Biochemist: The site mixes greasy methionine, phenylalanine and valine side chains with charged and polar ones, so a partner has to cover hydrophobic surface without stranding charges away from water. It belongs to the anti-anti-sigma regulatory factor of Cyanobium gracile, and our candidate is a 93-residue minibinder.

The target sequence is: MIHPSGILDEVSGRALLGEVCQALSAGEERVVIACEGITFMDSNGFSALVRCLKKVREAGHRLSLQSPGPQMKMVLEMTGTDKIFEVV

The starting binder is: SDPDDVEKEIARFFKGQNKEDLEKAGERFLKYMKKELKDIKDPKEKKAEKKRFYKQLEKTLDMLIEFAGLDDDQIEDVKGFVRRFKKEIEKLD

The two are predicted to dock like this:
Amino acid sequence: MIHPSGILDEVSGRALLGEVCQALSAGEERVVIACEGITFMDSNGFSALVRCLKKVREAGHRLSLQSPGPQMKMVLEMTGTDKIFEVV
Amino acid sequence: SDPDDVEKEIARFFKGQNKEDLEKAGERFLKYMKKELKDIKDPKEKKAEKKRFYKQLEKTLDMLIEFAGLDDDQIEDVKGFVRRFKKEIEKLD
């Protein structure tokens, strides 16, 4: 389970993608991102999250977002991507 | 699905969002902001928290415009929601 915290932006988004890729290389079939510590997601952070999903789908695996905060929920709902990302 | 299709999926879903769906999402965020502000007794802290919510709202708008490729009508709808929500936050004690 991956635990990003603070602002999900360009820098932390790159780190998150790296962690996701490492989990996939380790053979994880279900990658879980614990989002409770994310206080804000900007456009670069959202783009990184999309790239995480692309990488996990490319590997034939599943990505789950756990406990997204209210700002993150609003972004997912307004973009319709709450229908694309699995939220647990 | 093909990994390159994720961005196409996002664009399709956002184009499929109507004004009512955007309003519902915004109302949930406003409800959260009201709840967080209700517990703050110090007027100085409450004013500071309102400013943080203004920033979050503006940054989220900028992100949606940048990422989703909105047309002019959709941009005006989102701007209208942001203006209304700022007004409602300003009215909070």
């Amino acid at each position: 389970m991956i635990h990003p915290s603070g602002i999900l932006d360009e820098v932390s988004g790159r780190a998150l993608l790296g962690e996701v890729c490492q989990a996939l290389s380790a053979g994880e079939e279900r990658v879980v991102i614990a989002c409770e510590g994310i206080t804000f997601m900007d456009s670069n952070g959202f783009s990184a999250l999309v790239r995480c999903l692309k990488k996990v789908r490319e590997a034939g695996h599943r990505l789950s977002l756990q406990s997204p905060g209210p700002q993150m929920k609003m972004v997912l709902e307004m973009t319709g991507t709450d229908k694309i990302f699995e939220v647990v | 699905s093909d990994p390159d299709d994720v961005e196409k999926e996002i664009a399709r879903f956002f184009k499929g969002q109507n004004k009512e769906d955007l309003e519902k999402a915004g109302e949930r965020f406003l409800k959260y902001m009201k709840k967080e502000l209700k517990d703050i007794k110090d007027p100085k802290e409450k004013k500071a928290e309102k400013k943080r919510f203004y920033k979050q709202l503006e940054k989220t708008l900028d992100m949606l415009i940048e990422f989703a490729g909105l047309d002019d009508d959709q941009i005006e709808d989102v701007k209208g929601f942001v203006r209304r929500f700022k007004k409602e936050i300003e009215k909070l004690d």

Structural biologist: All the structures and outcomes I describe are computed predictions, not measurements, and real binding may differ. Each design mutates the best binder so far, which I call the parent sequence.

Biochemist: Does predicted binding survive Asp4→Asn intact?

Structural biologist: Yes, such as it is. The mutation removes a negative charge from a binder loop, but the binder cannot be placed reliably on the target before or after. The parent sequence stays.

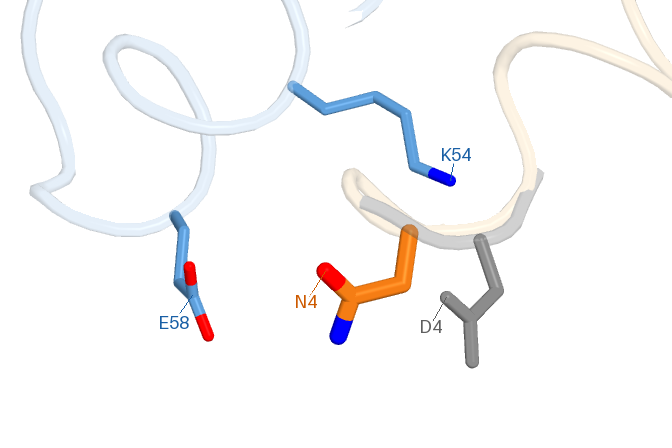
Binder Asp4→Asn, with the old side chain in gray, the new one in orange, and target Lys54 and Glu58 in blue. In every panel, a dashed line is a polar contact in that particular model; some don't hold up in repeat predictions, and the text doesn't count them.

Biochemist: Is modelled binding gained or reduced with Phe67→Leu?

Structural biologist: Neither; it's about the same. Trading an aromatic ring in helix 3 for a smaller hydrophobic group leaves the binder's placement uncertain, so there are no contacts to interpret. Phe67 stays.

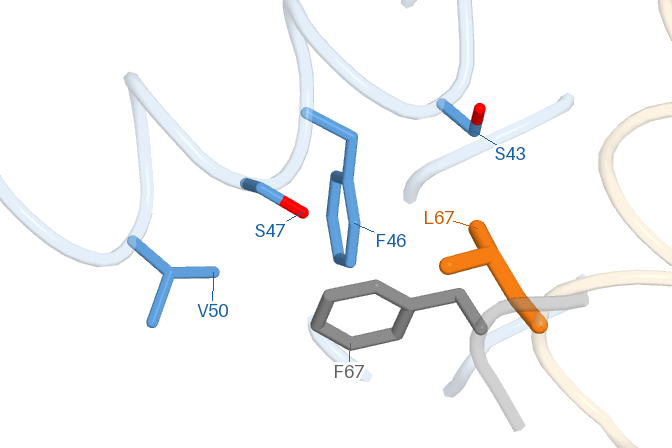
Binder Phe67→Leu, with target Ser43, Phe46, Ser47 and Val50.

Biochemist: What is the expected outcome of Tyr32→Glu?

Structural biologist: Binding is likely improved. The binder now takes a defined position, with Glu32 in helix 2 resting against target Pro70. No salt bridge appears for the new carboxylate, so the contacts don't fully explain the gain. Glu32 joins the parent sequence.

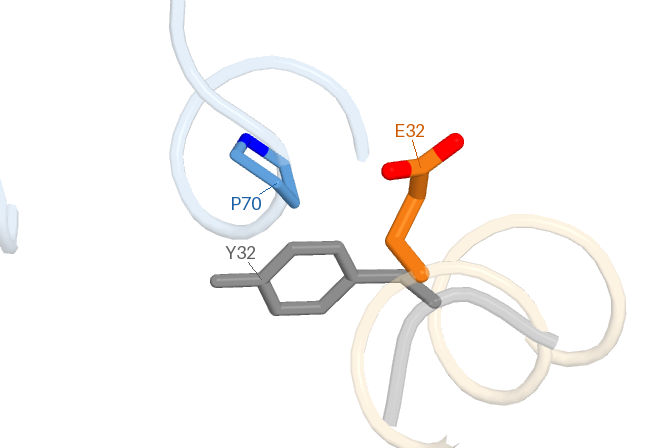
Binder Tyr32→Glu, with target Pro70.

Biochemist: Does predicted binding hold up with Phe81→His?

Structural biologist: No, it weakens. Phe81, in the binder's helix 4, lies against target Met78, and with histidine the whole arrangement becomes uncertain again. A smaller, polar ring is probably a poorer partner for methionine, and may also support the binder's fold less well. Phe81 stays.

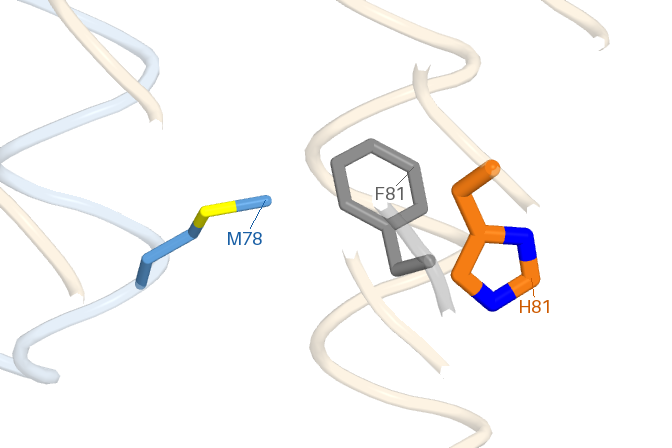
Binder Phe81→His, with target Met78.

Biochemist: Is binding predicted to rise or fall with Phe13→Leu?

Structural biologist: To rise, by a lot. Both residues reach from helix 1 to target Gly80, Lys83 and Ile84, so the differences lie elsewhere. Binder Gln17 gains contact with target Met78 and Thr79, and binder Gln56 forms a hydrogen bond to the backbone of target Thr39, while binder Leu64 leaves target Thr79. The smaller leucine may let the binder seat itself better. It is carried forward with Glu32.

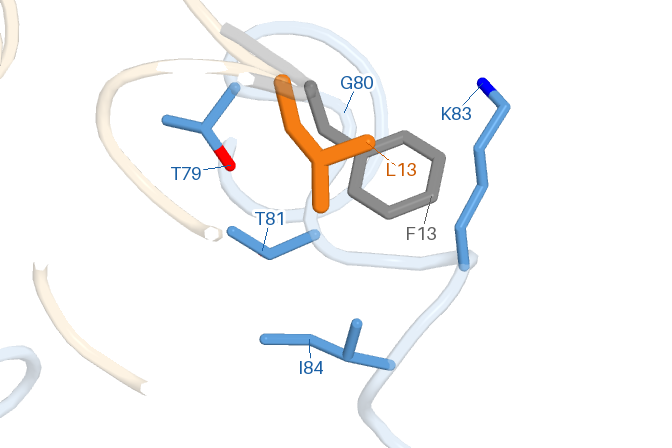
Binder Phe13→Leu, with target Thr79, Gly80, Thr81, Lys83 and Ile84.

Biochemist: How is Leu64→His expected to compare with that parent sequence?

Structural biologist: Binding is likely impaired. This helix 3 position meets target Met78 either way, but binder Phe14 loses its contact with that methionine. New contacts from binder Gln56, Leu57 and Leu61 don't compensate. I infer that a polar ring disturbs the hydrophobic cluster here. Leu64 stays.

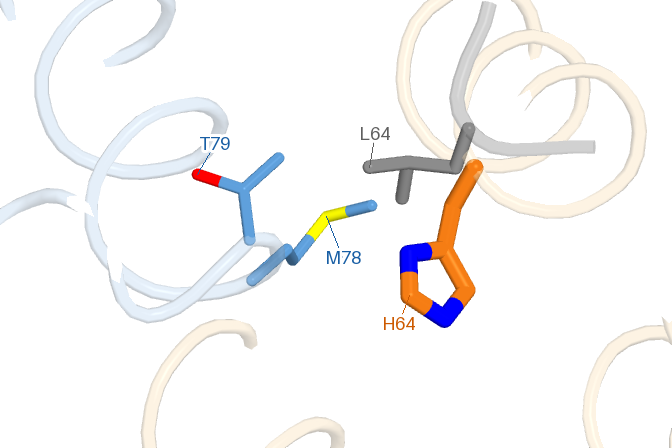
Binder Leu64→His, with target Met78 and Thr79.

Biochemist: Does modelled binding survive Asp4→Lys?

Structural biologist: Yes, essentially intact. The loop aspartate only grazes target Lys54, and the lysine finds no lasting partner. Neither removing nor reversing this charge matters much, which suggests a peripheral position. The parent sequence is unchanged.

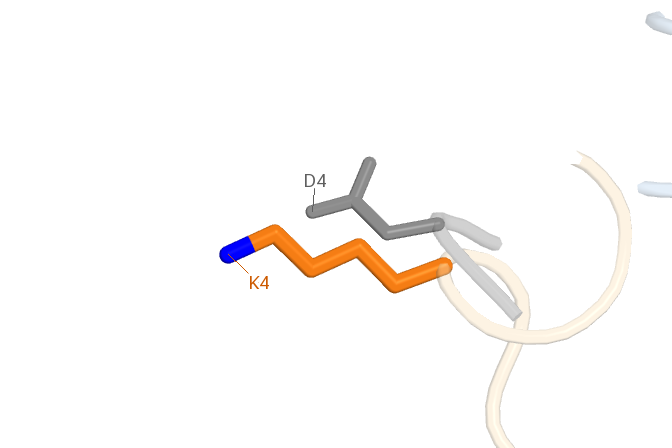
The binder's Asp4→Lys mutation in close-up.

Biochemist: Is predicted binding gained or reduced with Gln17→Trp + Arg28→Asn + Lys59→Trp?

Structural biologist: Greatly reduced. Gln17, in a binder loop, hydrogen-bonds to the backbone of target Glu77 and lies along Met78, Thr79 and Gly80, whereas tryptophan merely brushes Met78. In helix 2, the short, neutral Asn28 cannot keep arginine's salt bridge to target Glu77. Position 59 in helix 3 still meets target Phe40. Binder Phe14 also loses its contact with target Met78 and its backbone hydrogen bond to Thr79. No single mutation can be blamed, and none is kept.

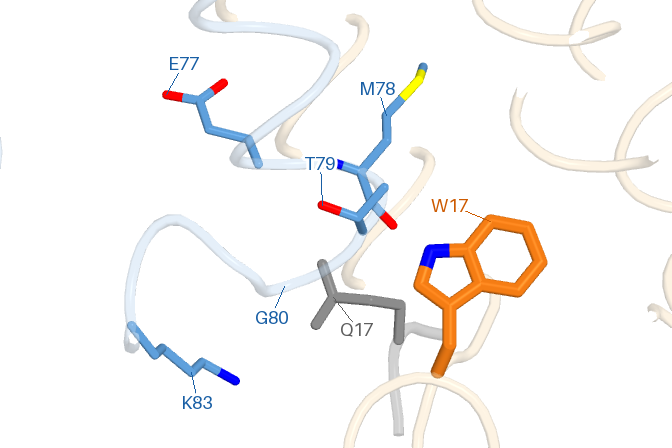
Binder Gln17→Trp, with target Glu77, Met78, Thr79, Gly80 and Lys83.

Biochemist: What is the prediction for Thr60→Tyr?

Structural biologist: Binding is likely much impaired. Thr60 in helix 3 hydrogen-bonds to target Gln71 and nestles against Met74, but with tyrosine no reliable complex emerges. Tyrosine also has a hydroxyl, though at the end of a large ring that probably doesn't fit. Thr60 stays.

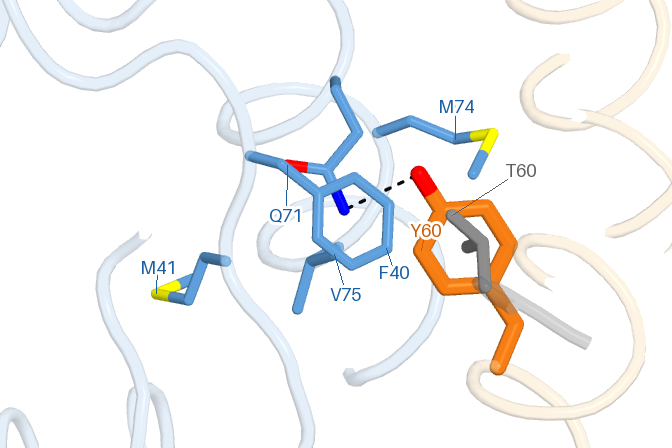
Binder Thr60→Tyr, with target Phe40, Met41, Gln71, Met74 and Val75.

Biochemist: Does predicted binding withstand Glu7→Asp + Ile10→Thr + Leu22→Lys?

Structural biologist: No, it weakens sharply. In helix 1, the shorter Asp7 loses the salt bridge to target Lys54, and Thr10 keeps target Thr81 but gives up Val50 and Ile84. In helix 2, Lys22 hardly reaches target Met78, which leucine covers. A new hydrogen bond from binder Gln17 to target Lys83 doesn't rescue the design. Lost hydrophobic contact and lost charge pairing could both contribute, and all three mutations are dropped.

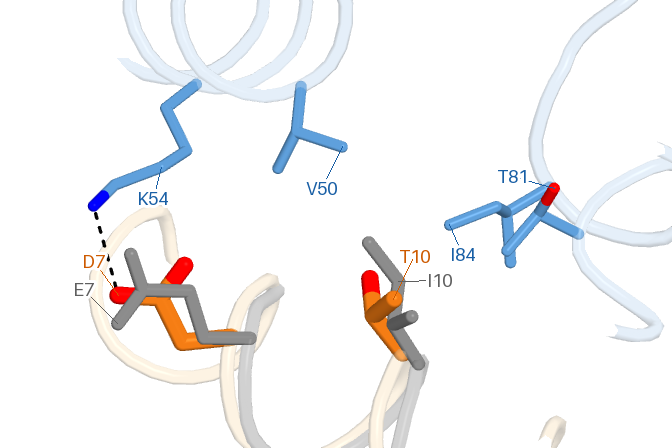
Binder Ile10→Thr + Glu7→Asp, with target Val50, Lys54, Thr81 and Ile84.

Biochemist: Is computed binding gained or reduced with Arg28→Lys?

Structural biologist: Neither; it's about unchanged. Lysine preserves the salt bridge to target Glu77, so either positive side chain seems to serve. The parent sequence keeps arginine.

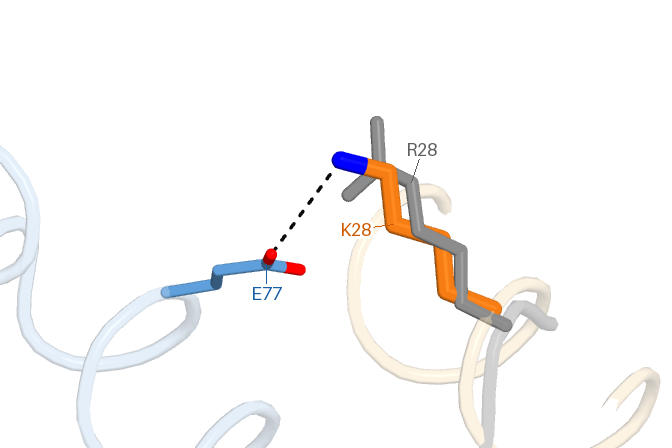
Binder Arg28→Lys, with target Glu77.

Biochemist: What should we expect from Phe53→Ala?

Structural biologist: Binding is likely comparable. Neither side chain at this helix 3 position engages the target consistently. Binder Leu57 picks up contact with target Met74, without evident benefit, and the mutation isn't kept.

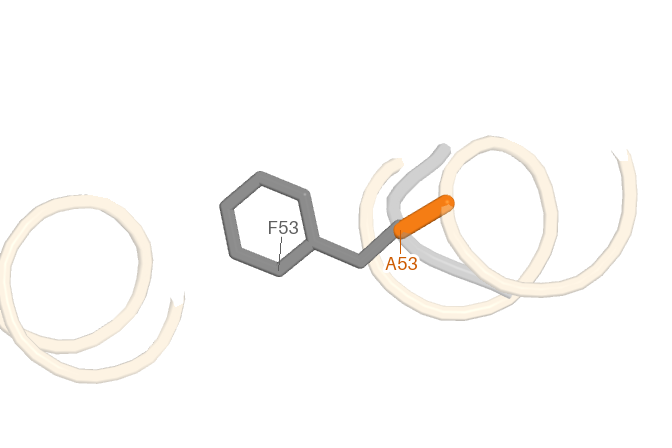
The binder's Phe53→Ala mutation in close-up.

Biochemist: Does modelled binding come through Phe14→Pro intact?

Structural biologist: No, it falls steeply. Phe14 in helix 1 covers target Met78 and Thr79, and its backbone hydrogen-bonds to that of Thr79. Proline loses all of this, plausibly because it lacks both the aromatic ring and the backbone NH, and tends to distort helices. Binder Leu13 shifts from target Lys83 to Thr81, and binder Gln17 slips off target Thr79 and Gly80, although binder Ala68 now reaches that threonine. Phe14 stays.

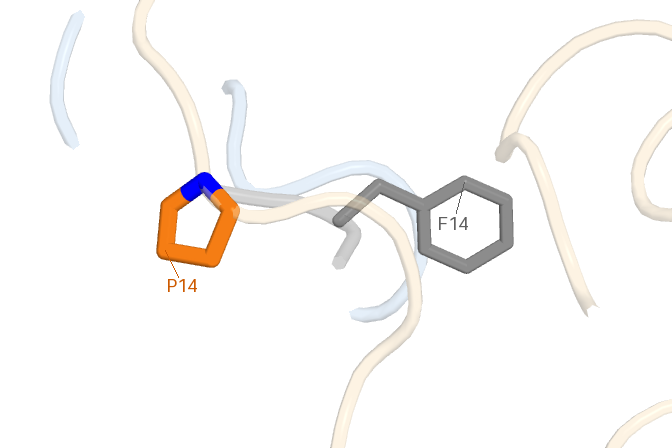
Binder Phe14→Pro, with the old binder superimposed on the new pose.

Biochemist: Is binding expected to rise or fall with Ser1→Val?

Structural biologist: To fall. At the binder's N-terminus, serine only skims target Arg57, while valine makes fuller contact with it. The contacts don't explain this loss, and Ser1 stays.

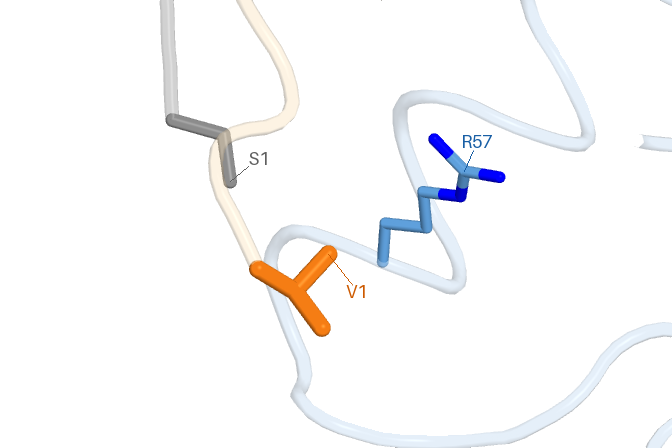
Binder Ser1→Val and target Arg57, with the old binder superimposed on the new pose.

Biochemist: What is the expected outcome of Gln17→Lys?

Structural biologist: Binding is likely impaired. Lysine keeps the hydrogen bond to the backbone of target Glu77 and the contact with Met78, but loses Thr79 and Gly80 and brings its charge close to target Lys83. Binder Leu13 also loses target Ile84. Repulsion and a poorer fit probably both count, so the neutral glutamine stays.

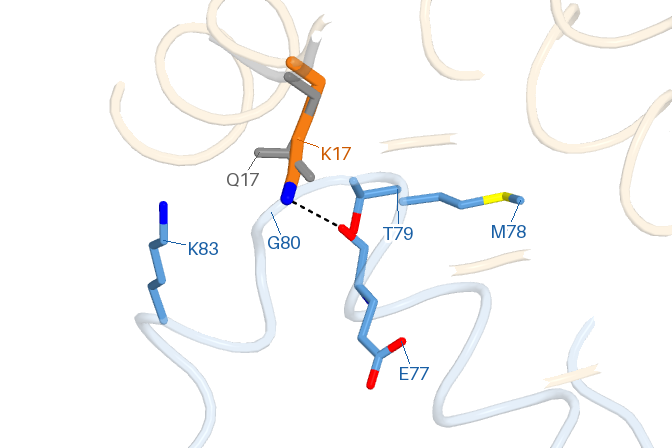
Binder Gln17→Lys, with target Glu77, Met78, Thr79, Gly80 and Lys83.

Biochemist: Does predicted binding survive Glu9→Leu + Arg28→Tyr + Gln56→Arg?

Structural biologist: No, it weakens severely, and the binder no longer has a dependable placement. In the parent sequence, Glu9 in helix 1 forms a salt bridge with target Arg57 and touches Ile84. Binder Arg28 pairs with target Glu77, and Gln56 in helix 3 hydrogen-bonds to the backbone of target Thr39 while leaning on Phe40. Removing the salt bridges together may be costly, but the effects can't be separated. None is kept.

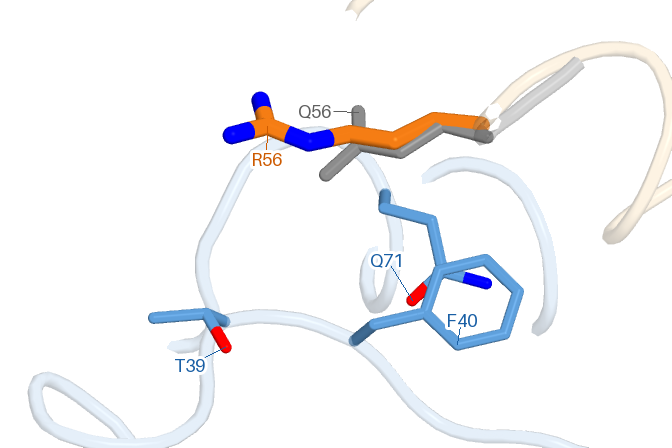
Binder Gln56→Arg, with target Thr39, Phe40 and Gln71.

Biochemist: Is modelled binding gained or reduced with Ile10→Val + Arg28→Lys + Met63→Ile?

Structural biologist: Gained, by a large margin. Binder Val10 keeps target Val50 and Thr81 and exchanges Ile84 for Phe46. Binder Lys28 keeps the salt bridge to target Glu77 and also lies against it. In helix 3, Ile63 retains target Asp42, Ser43, Phe46 and Val75 and adds Met41. Elsewhere, binder Leu13, Lys55 and Gln56 gain target Thr81, Phe40 and Gln71 respectively, though the hydrogen bond to target Thr39 goes.

Arg28→Lys alone makes little difference, so I suspect a better fit of the branched hydrophobic residues, but neither is tested separately. All three mutations are kept.

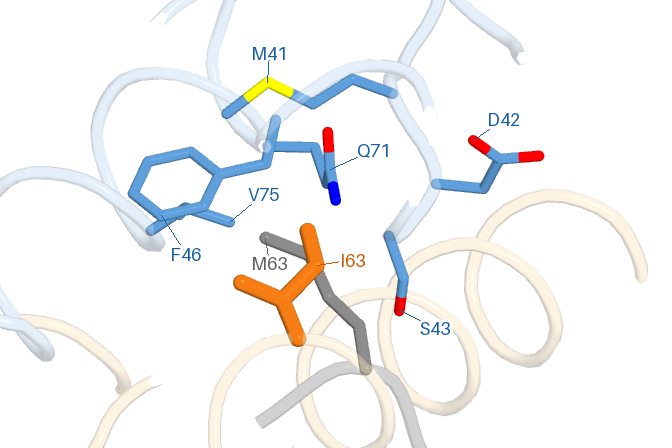
Binder Met63→Ile, with target Met41, Asp42, Ser43, Phe46, Gln71 and Val75.

Biochemist: Which design is best overall?

Structural biologist: That one, which carries Ile10→Val + Phe13→Leu + Arg28→Lys + Tyr32→Glu + Met63→Ile. It is predicted to bind far better than the start, with a confidently modelled interface.

Its sequence is: SDPDDVEKEVARLFKGQNKEDLEKAGEKFLKEMKKELKDIKDPKEKKAEKKRFYKQLEKTLDILIEFAGLDDDQIEDVKGFVRRFKKEIEKLD

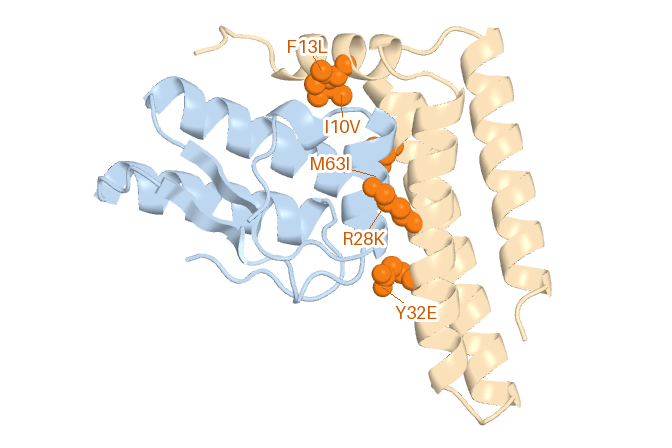
The whole final complex, with the target pale blue, the binder pale orange, and side chains that differ from the start as orange spheres.

Biochemist: So what does this target want from a binder?

Structural biologist: The predictions favor hydrophobic side chains of well-matched size. Binder Val10, Leu13 and Ile63 supply branched aliphatic groups for the surface that includes target Phe46, Val50, Val75 and Ile84. Around target Met78, nonpolar residues such as binder Phe14 and Leu64 are preferred, as is phenylalanine at binder position 81.

Among polar contacts, they favor a compact hydrogen-bonding residue at binder position 60 for target Gln71, neutral glutamine at position 17 for the backbone of target Glu77, and backbone pairing between position 14 and target Thr79. The best model also has an acid at binder position 9 facing target Arg57, a base at 28 facing target Glu77, and glutamate at 32 beside target Pro70.

Binder positions 4 and 53 tolerate the substitutions tried. The predictions argue against a bulky ring at 60, proline at 14, positive charge at 17, and polar replacements in the hydrophobic cluster around target Met78.